Target, a bacterial MoaD/ThiS family protein: MVEIEVLIFGAAAMNTKADRVTVAVGVRATVRDVLVALREQHPGLRFALPNPDTGRLAVNQAFARGDHEVKAGDEVALITLLGGG

Starting nanobody: EVQLVESGGGLVQAGGSLRLFCAASGFTSGFIFSAWLRQAPGKRREWVALIYGPNVIMYADSVKDRFTISRDNAKNTVSLQMNSLKPEDTAIYFCARRSREGPALWGQGTQVTVSS

The predicted pose of the binder on its target:
Amino acid sequence: MVEIEVLIFGAAAMNTKADRVTVAVGVRATVRDVLVALREQHPGLRFALPNPDTGRLAVNQAFARGDHEVKAGDEVALITLLGGG
Amino acid sequence: EVQLVESGGGLVQAGGSLRLFCAASGFTSGFIFSAWLRQAPGKRREWVALIYGPNVIMYADSVKDRFTISRDNAKNTVSLQMNSLKPEDTAIYFCARRSREGPALWGQGTQVTVSS
Repeated sequence: MVEIEVLIFGAAAMNTKADRVTVAVGVRATVRDVLVALREQHPGLRFALPNPDTGRLAVNQAFARGDHEVKAGDEVALITLLGGG
Repeated sequence: EVQLVESGGGLVQAGGSLRLFCAASGFTSGFIFSAWLRQAPGKRREWVALIYGPNVIMYADSVKDRFTISRDNAKNTVSLQMNSLKPEDTAIYFCARRSREGPALWGQGTQVTVSS
């Protein structure tokens, strides 16, 4: 298991107390694996991330597809535009 | 204490345009995320537009193609160009910005009123 730090922006930041979180994922984890882990390991994000496919991850300041592998040292950000206030 | 200050709000007729600006008072280096939000009377605050790094820009569906978020790194400001304004755009507009470290900073808001 490796730890990935995820910056939290948008509606998710409004619904949690954290500006960033850490998730544990397997080696060679993809963007989708990180979204699943975010939801499972940080229940406070479920309001803004009701399933893994509703979130947008940026990797190194560009949106990334679900099958994109996240590497050590990547800047990973969860960006959600809409959600309950 | 660092605060964001919005400006450029006012009264405008439907179909008109306004440009909002957001400036920081005090220390302001390293903003990587900037957003505009709005709150209409009796409603919850909603996200309108955001910019993250050089390549990520998103808009709410209700403002897409009418509003443009821009960032000026030299002046350390973010702006929102609002075209084709509608009465339903009437709200208090807030700026939020965040560096890589620390929590988001918020402005106190600027009123935009669109008359029919």

The site spanned target strand residues including Leu7, Phe9, Phe63 and Ile79, helical Met14, and loop residues including Asp19, Gln61 and Leu81. Numbering is sequential along each chain, and all substitutions are in the binder. Structures and the effects of sequence changes were inferred computationally, not measured.

Round 1 tested p.Tyr59Trp + p.Arg98Leu. In CDR2, Tyr59 grazed target Leu81; in CDR3, Arg98 hydrogen-bonded to the target backbone at Ile8 and Asp19 and lay against Phe9 and Asp19. Predicted binding was on par with the starting design, which was retained. Trp59 made no lasting contact. Leu98 kept the packing but lost the hydrogen bonds, perhaps offset by removing a positive charge near target Arg20.

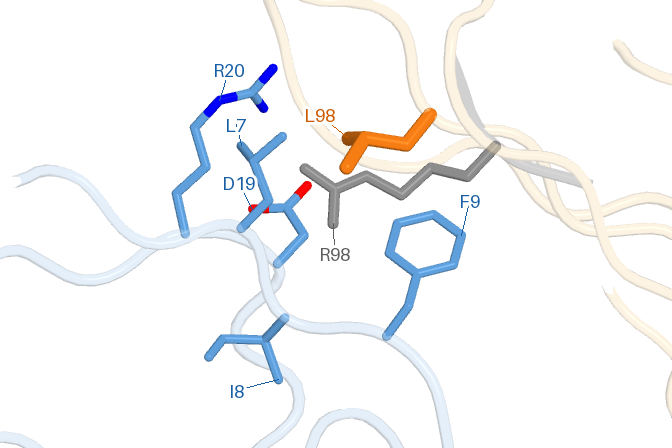
p.Arg98Leu (old side chain gray, new orange) beside target Ile8, Phe9, Asp19 and Arg20 (blue). Here and below, any dashes link polar atoms that lie close in one sampled model; the text counts only contacts that most of the models share.

Round 2 introduced p.Ser99Lys at a CDR3 position without stable target contact. The modelled binder held the target about as firmly, and the substitution was set aside. Lys99 likewise found no partner, probably explaining the indifference.

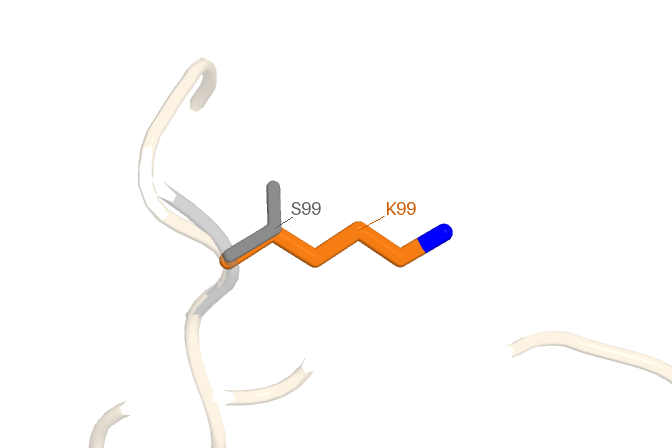
p.Ser99Lys, with no target residue near enough to be drawn.

Round 3 combined p.Tyr52Ile + p.Pro103Tyr. CDR2 Tyr52 lay against target Phe9, Ala58, Gln61, Ala77 and Ile79 and hydrogen-bonded to Glu75, whereas CDR3 Pro103 brushed target Asp19. The pair greatly loosened the predicted grip and was discarded. No reliable binding mode emerged. Isoleucine may have underfilled the ring's site, although losing proline could also have disturbed CDR3.

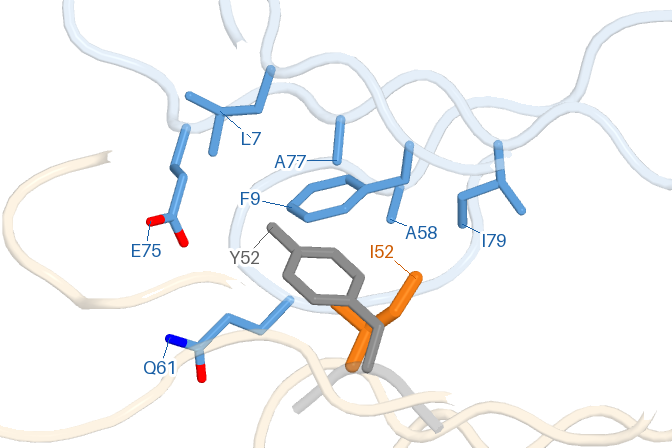
p.Tyr52Ile amid target Phe9, Ala58, Gln61, Glu75, Ala77 and Ile79.

Round 4 tested p.Phe33Tyr + p.Val56Ile. CDR1 Phe33 rested on target Phe9, and CDR2 Val56 on target Ala62 and Phe63. Binding was expected to be stronger, making this the best design so far. Tyr33 preserved the ring contact, and Ile56 additionally reached target Ile79. Fuller nonpolar packing may have helped, although framework Trp47 lost contacts and neither substitution was isolated.

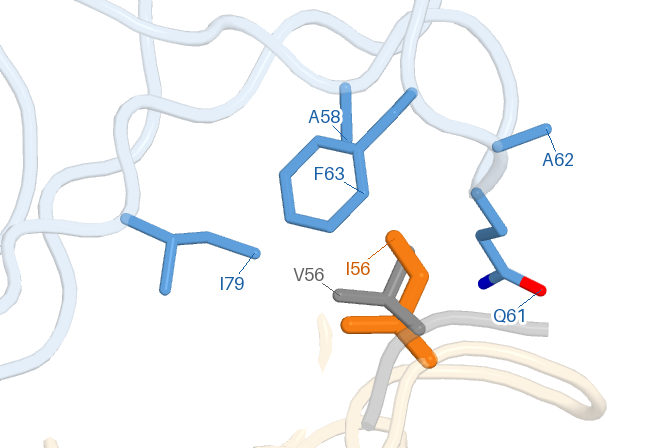
p.Val56Ile beside target Ala62, Phe63 and Ile79.

Round 5 applied p.Tyr33Phe + p.Ile56Glu to the residues touching target Phe9 and target Ala62, Phe63 and Ile79, respectively. The modelled binder held less firmly and was dropped. Phe33 stayed on Phe9, while Glu56 hydrogen-bonded to the Phe63 backbone but lost Ile79. A carboxylate probably suited this nonpolar patch poorly.

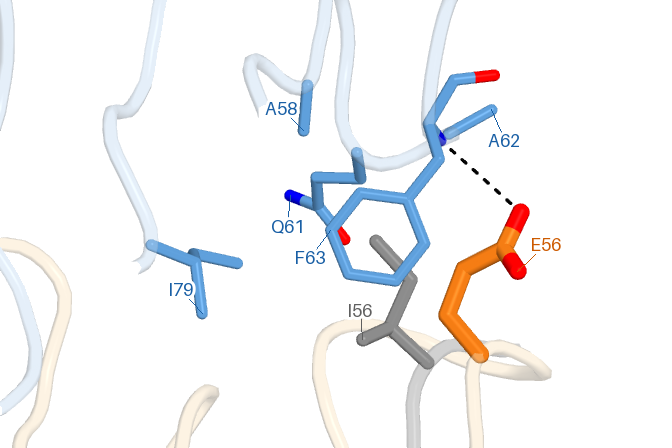
p.Ile56Glu beside target Ala62, Phe63 and Ile79.

Round 6 combined p.Tyr52Phe + p.Glu101Tyr. Tyr52 retained its packing and its bond to target Glu75, while CDR3 Glu101 now only skimmed target Arg20. The pair improved the predicted grip and was carried forward. Phe52 kept the packing without the hydrogen bond, and Tyr101 bonded to target Glu5 and lay against Leu7 and Arg20. The gain could have reflected this added surface, the removal of a hydroxyl costly to bury, or both.

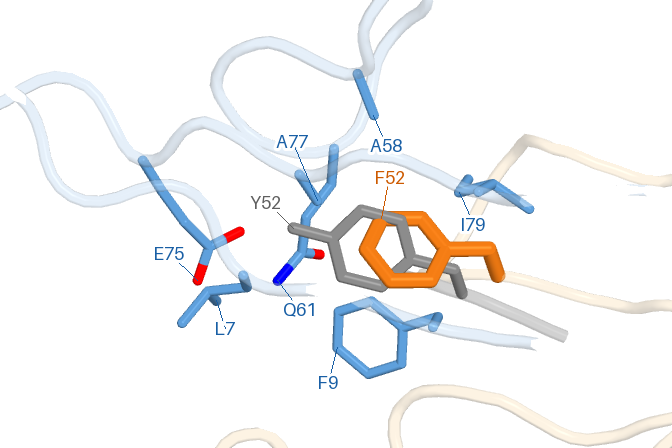
p.Tyr52Phe amid target Phe9, Ala58, Gln61, Glu75, Ala77 and Ile79.

Round 7 tested p.Tyr33Thr + p.Gly102Ser. Tyr33 covered target Phe9 and Gly10, and the backbone of CDR3 Gly102 hydrogen-bonded to target Asp19. Expected binding was much weaker, and the pair was rejected. Thr33 touched only Phe9, and Ser102 lost the bond, so reduced ring packing or an altered loop could have been responsible.

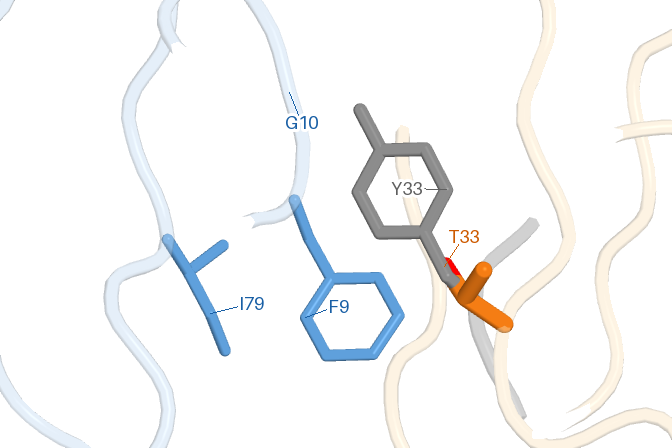
p.Tyr33Thr beside target Phe9, Gly10 and Ile79.

Round 8 introduced p.Met58Glu in CDR2, where methionine contacted target Phe63 and Leu81. The binder was predicted to hold more firmly and became the best design so far. Glu58 kept both contacts and formed a salt bridge with target Arg56, while binder Trp47 gained a hydrogen bond to the Leu81 backbone. Glutamate apparently supplied enough aliphatic surface for packing while pairing its charge.

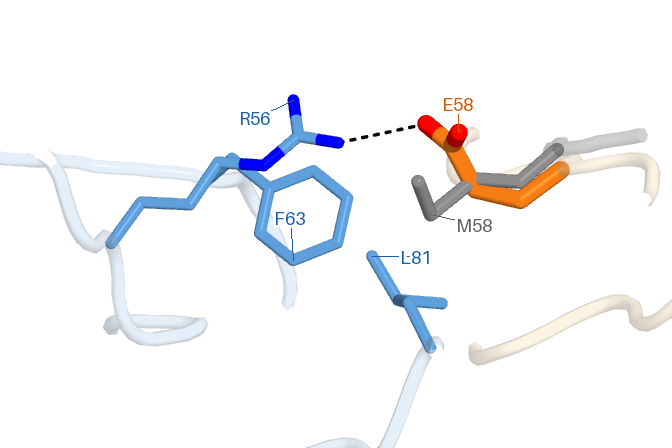
p.Met58Glu beside target Arg56, Phe63 and Leu81.

Round 9 combined p.Tyr33Phe + p.Asn55Arg. Tyr33 lay on target Phe9, and CDR2 Asn55 had no consistent partner. The predicted grip was essentially unchanged, and neither substitution was kept. Phe33 maintained the contact and Arg55 made no lasting one, suggesting that the hydroxyl at position 33 mattered little.

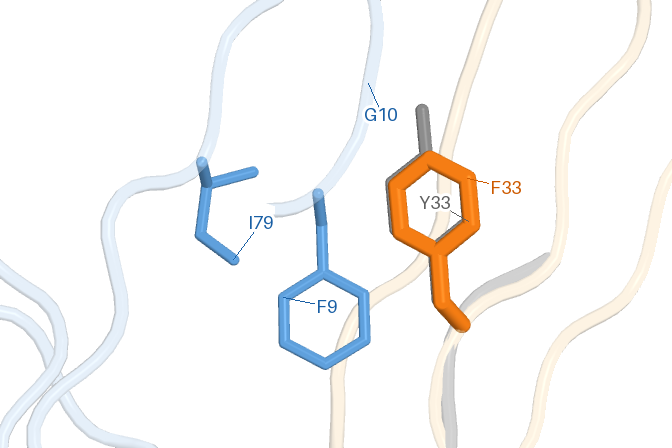
p.Tyr33Phe beside target Phe9, Gly10 and Ile79.

Round 10 tested p.Phe52Tyr + p.Asn55Gly. Phe52 occupied its site between target Phe9, Ala58, Gln61, Ala77 and Ile79, and Asn55 remained unengaged. Binding was expected to be far weaker, and the variant was discarded. Tyr52 regained the bond to target Glu75 and Gly55 grazed Gln61, but binder Ile32 and Ile56 lost contact with Gln61. The hydroxyl or a more flexible CDR2 may have unsettled the packing.

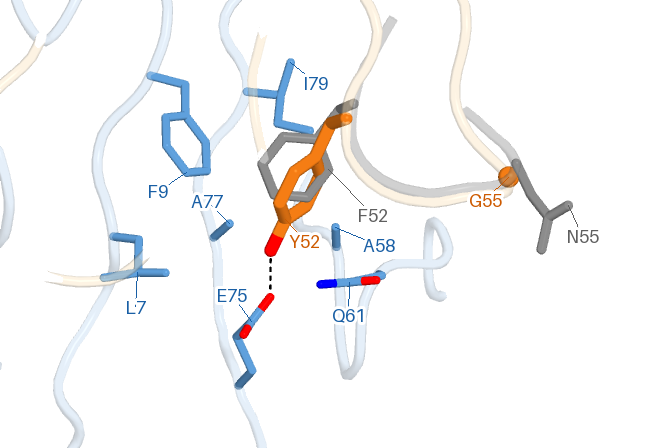
p.Phe52Tyr + p.Asn55Gly with target Phe9, Gln61, Glu75 and Ile79.

Round 11 applied p.Gly53Leu + p.Gly102Asn. CDR2 Gly53 brushed target Gln61, and Gly102 made its backbone bond to target Asp19. The modelled binder held far less firmly and was not pursued. It could not be placed with confidence, possibly because one or both loops needed a backbone conformation that favors glycine.

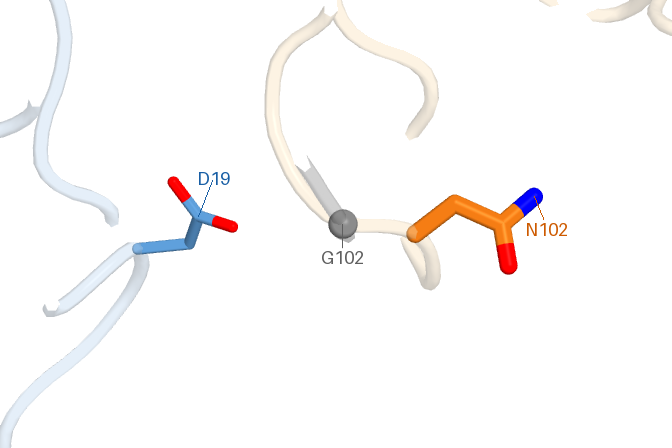
p.Gly102Asn beside target Asp19.

Round 12 combined p.Asn55Arg + p.Ser99Lys. Asn55 lacked a steady contact, and Ser99 skimmed target Phe9. The pair tightened the predicted grip, giving a new best design so far. Arg55 hydrogen-bonded to the backbone of target Asn60, while Lys99 still only skimmed Phe9. The new bond may have helped, but Trp47 lost its bond to target Leu81. Both substitutions had appeared in neutral variants, so any benefit seemed to depend on context.

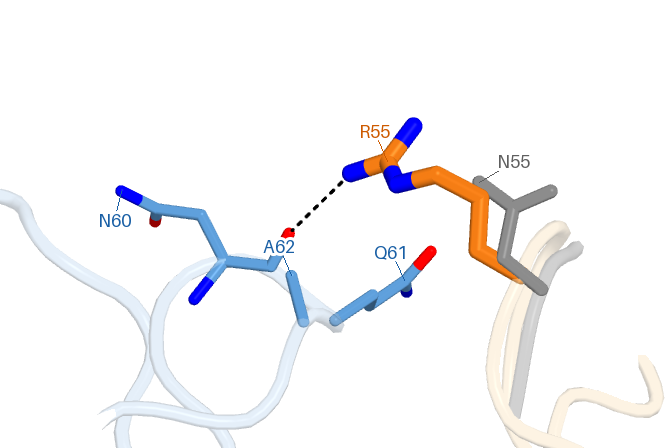
p.Asn55Arg beside target Asn60, Gln61 and Ala62.

Round 13 tested p.Phe52Tyr + p.Tyr101Glu. Phe52 filled its usual site, and Tyr101 bonded to target Glu5 and packed against Glu5, Leu7 and Arg20. Much weaker binding was predicted, and both reversions were rejected. Tyr52 again bonded to target Glu75, and Glu101 formed a salt bridge with Arg20 but gave up the ring's contacts. These polar interactions apparently could not replace the lost packing.

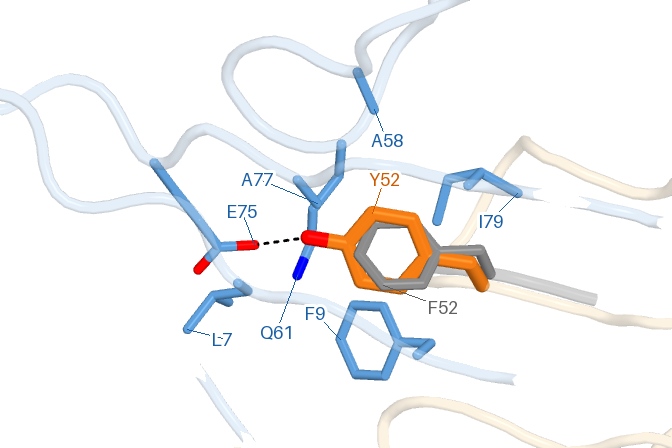
p.Phe52Tyr amid target Phe9, Ala58, Gln61, Glu75, Ala77 and Ile79.

Round 14 introduced p.Gly53Glu, where glycine lightly touched target Gln61. The modelled binder held much less firmly and was dropped. Glu53 also merely brushed Gln61, and binder Tyr101 lost packing against target Glu5, which hardly explained so large a decline. Together with the leucine variant, this suggested that the CDR2 turn tolerated a side chain poorly here.

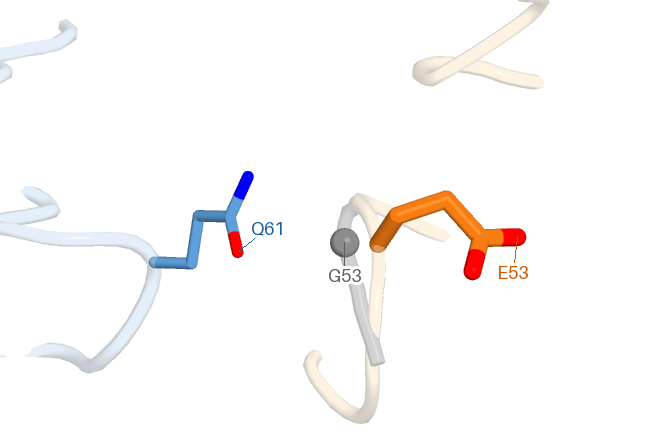
p.Gly53Glu beside target Gln61.

Round 15 applied p.Gly102Pro to the residue whose backbone bonded to target Asp19. This loosened the predicted grip, and glycine was retained. Pro102 rested against Asp19 without the bond, and binder Arg98 and Tyr101 each lost a packing contact. Proline lacks an amide hydrogen, but the serine and asparagine variants hinted that glycine's small size or flexibility also mattered.

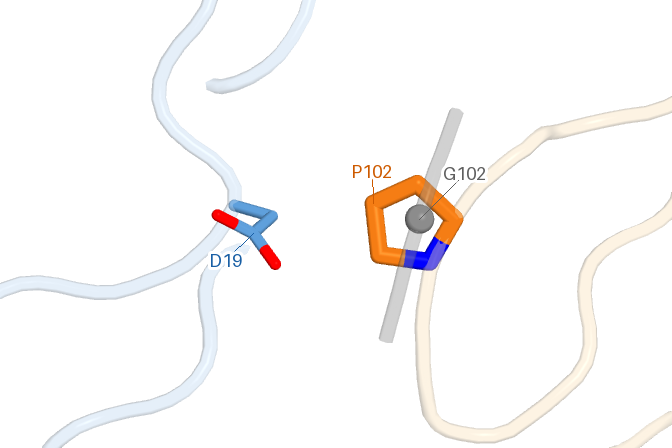
p.Gly102Pro beside target Asp19.

Round 16 combined p.Ile56Thr + p.Arg98Tyr. Ile56 contacted target Gln61, Ala62 and Phe63, while Arg98 bonded to the target backbone at Ile8 and Asp19 and packed against Phe9 and Asp19. Expected binding was far weaker, and the pair was discarded. Thr56 kept only Phe63, Tyr98 kept only Phe9, and the binder shifted. Because the leucine variant had tolerated losing the same hydrogen bonds, reduced packing or tyrosine's bulk seemed likelier causes.

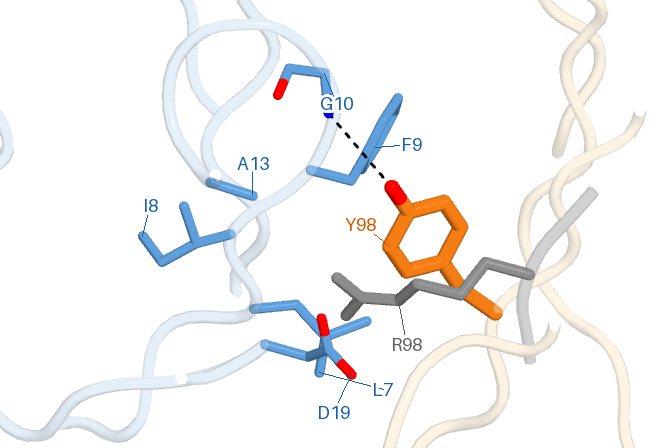
p.Arg98Tyr beside target Ile8, Phe9 and Asp19.

Round 17 tested p.Tyr33Gly + p.Tyr101Arg, replacing the rings that lay on target Phe9 and across target Glu5, Leu7 and Arg20. The binder was predicted to hold far less firmly and was rejected. Gly33 scarcely reached Phe9; Arg101 formed a salt bridge with Glu5 but lost Leu7 and brought like charge near Arg20. The binder again shifted, plausibly from lost aromatic support and charge repulsion.

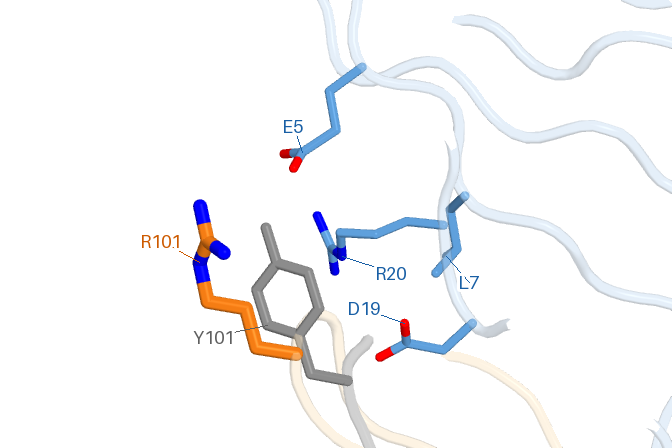
p.Tyr101Arg beside target Glu5, Leu7 and Arg20.

Round 18 introduced p.Ile32Leu in CDR1, where isoleucine touched target Phe9. The predicted grip stayed about the same, and isoleucine was kept. Leu32 leaned on target Gln61 instead, apparently trading one contact for a comparable one.

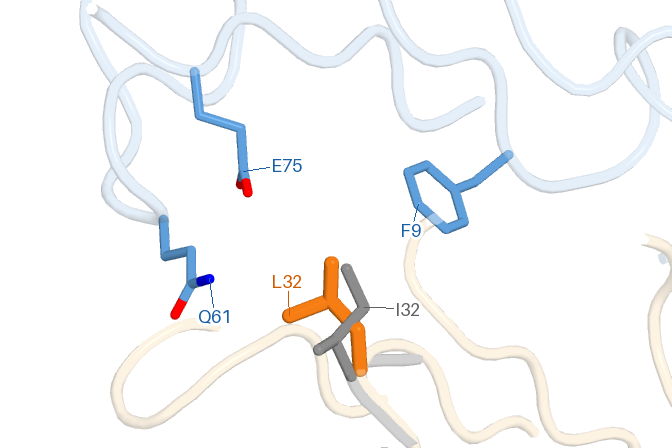
p.Ile32Leu beside target Phe9, Gln61 and Glu75.

The best design overall came from round 12 and carried p.Phe33Tyr + p.Tyr52Phe + p.Asn55Arg + p.Val56Ile + p.Met58Glu + p.Ser99Lys + p.Glu101Tyr. Its interface was confidently modelled, and its predicted binding was far stronger than the starting design's.

Final nanobody: EVQLVESGGGLVQAGGSLRLFCAASGFTSGFIYSAWLRQAPGKRREWVALIFGPRIIEYADSVKDRFTISRDNAKNTVSLQMNSLKPEDTAIYFCARRKRYGPALWGQGTQVTVSS

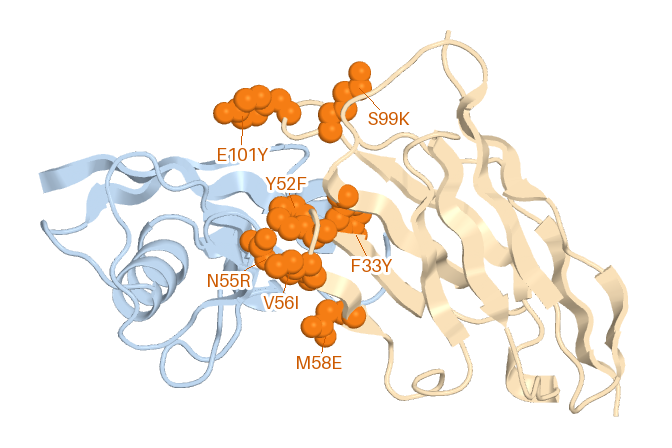
The final complex, with the target pale blue, the binder pale orange and side chains differing from the start as orange spheres.

Overall, the predictions favored a nonpolar core bordered by well-placed polar contacts. In the binder, this meant phenylalanine at 52 among target Phe9, Ala77 and Ile79, an aromatic ring at 33 against target Phe9, isoleucine at 56 beside target Phe63, and tyrosine at 101 across target Glu5, Leu7 and Arg20. Glutamate at 58, paired with target Arg56, was the only gain isolated to one substitution. Arginine at 55 helped only alongside lysine at 99, and Arg98 remained against target Phe9 and Asp19.

The predictions disfavored replacing binder Gly53 or Gly102. Less certainly, since these changes came in pairs, they also disfavored small residues at 33, isoleucine or tyrosine at 52, polar residues at 56, tyrosine at 98 and charged residues at 101.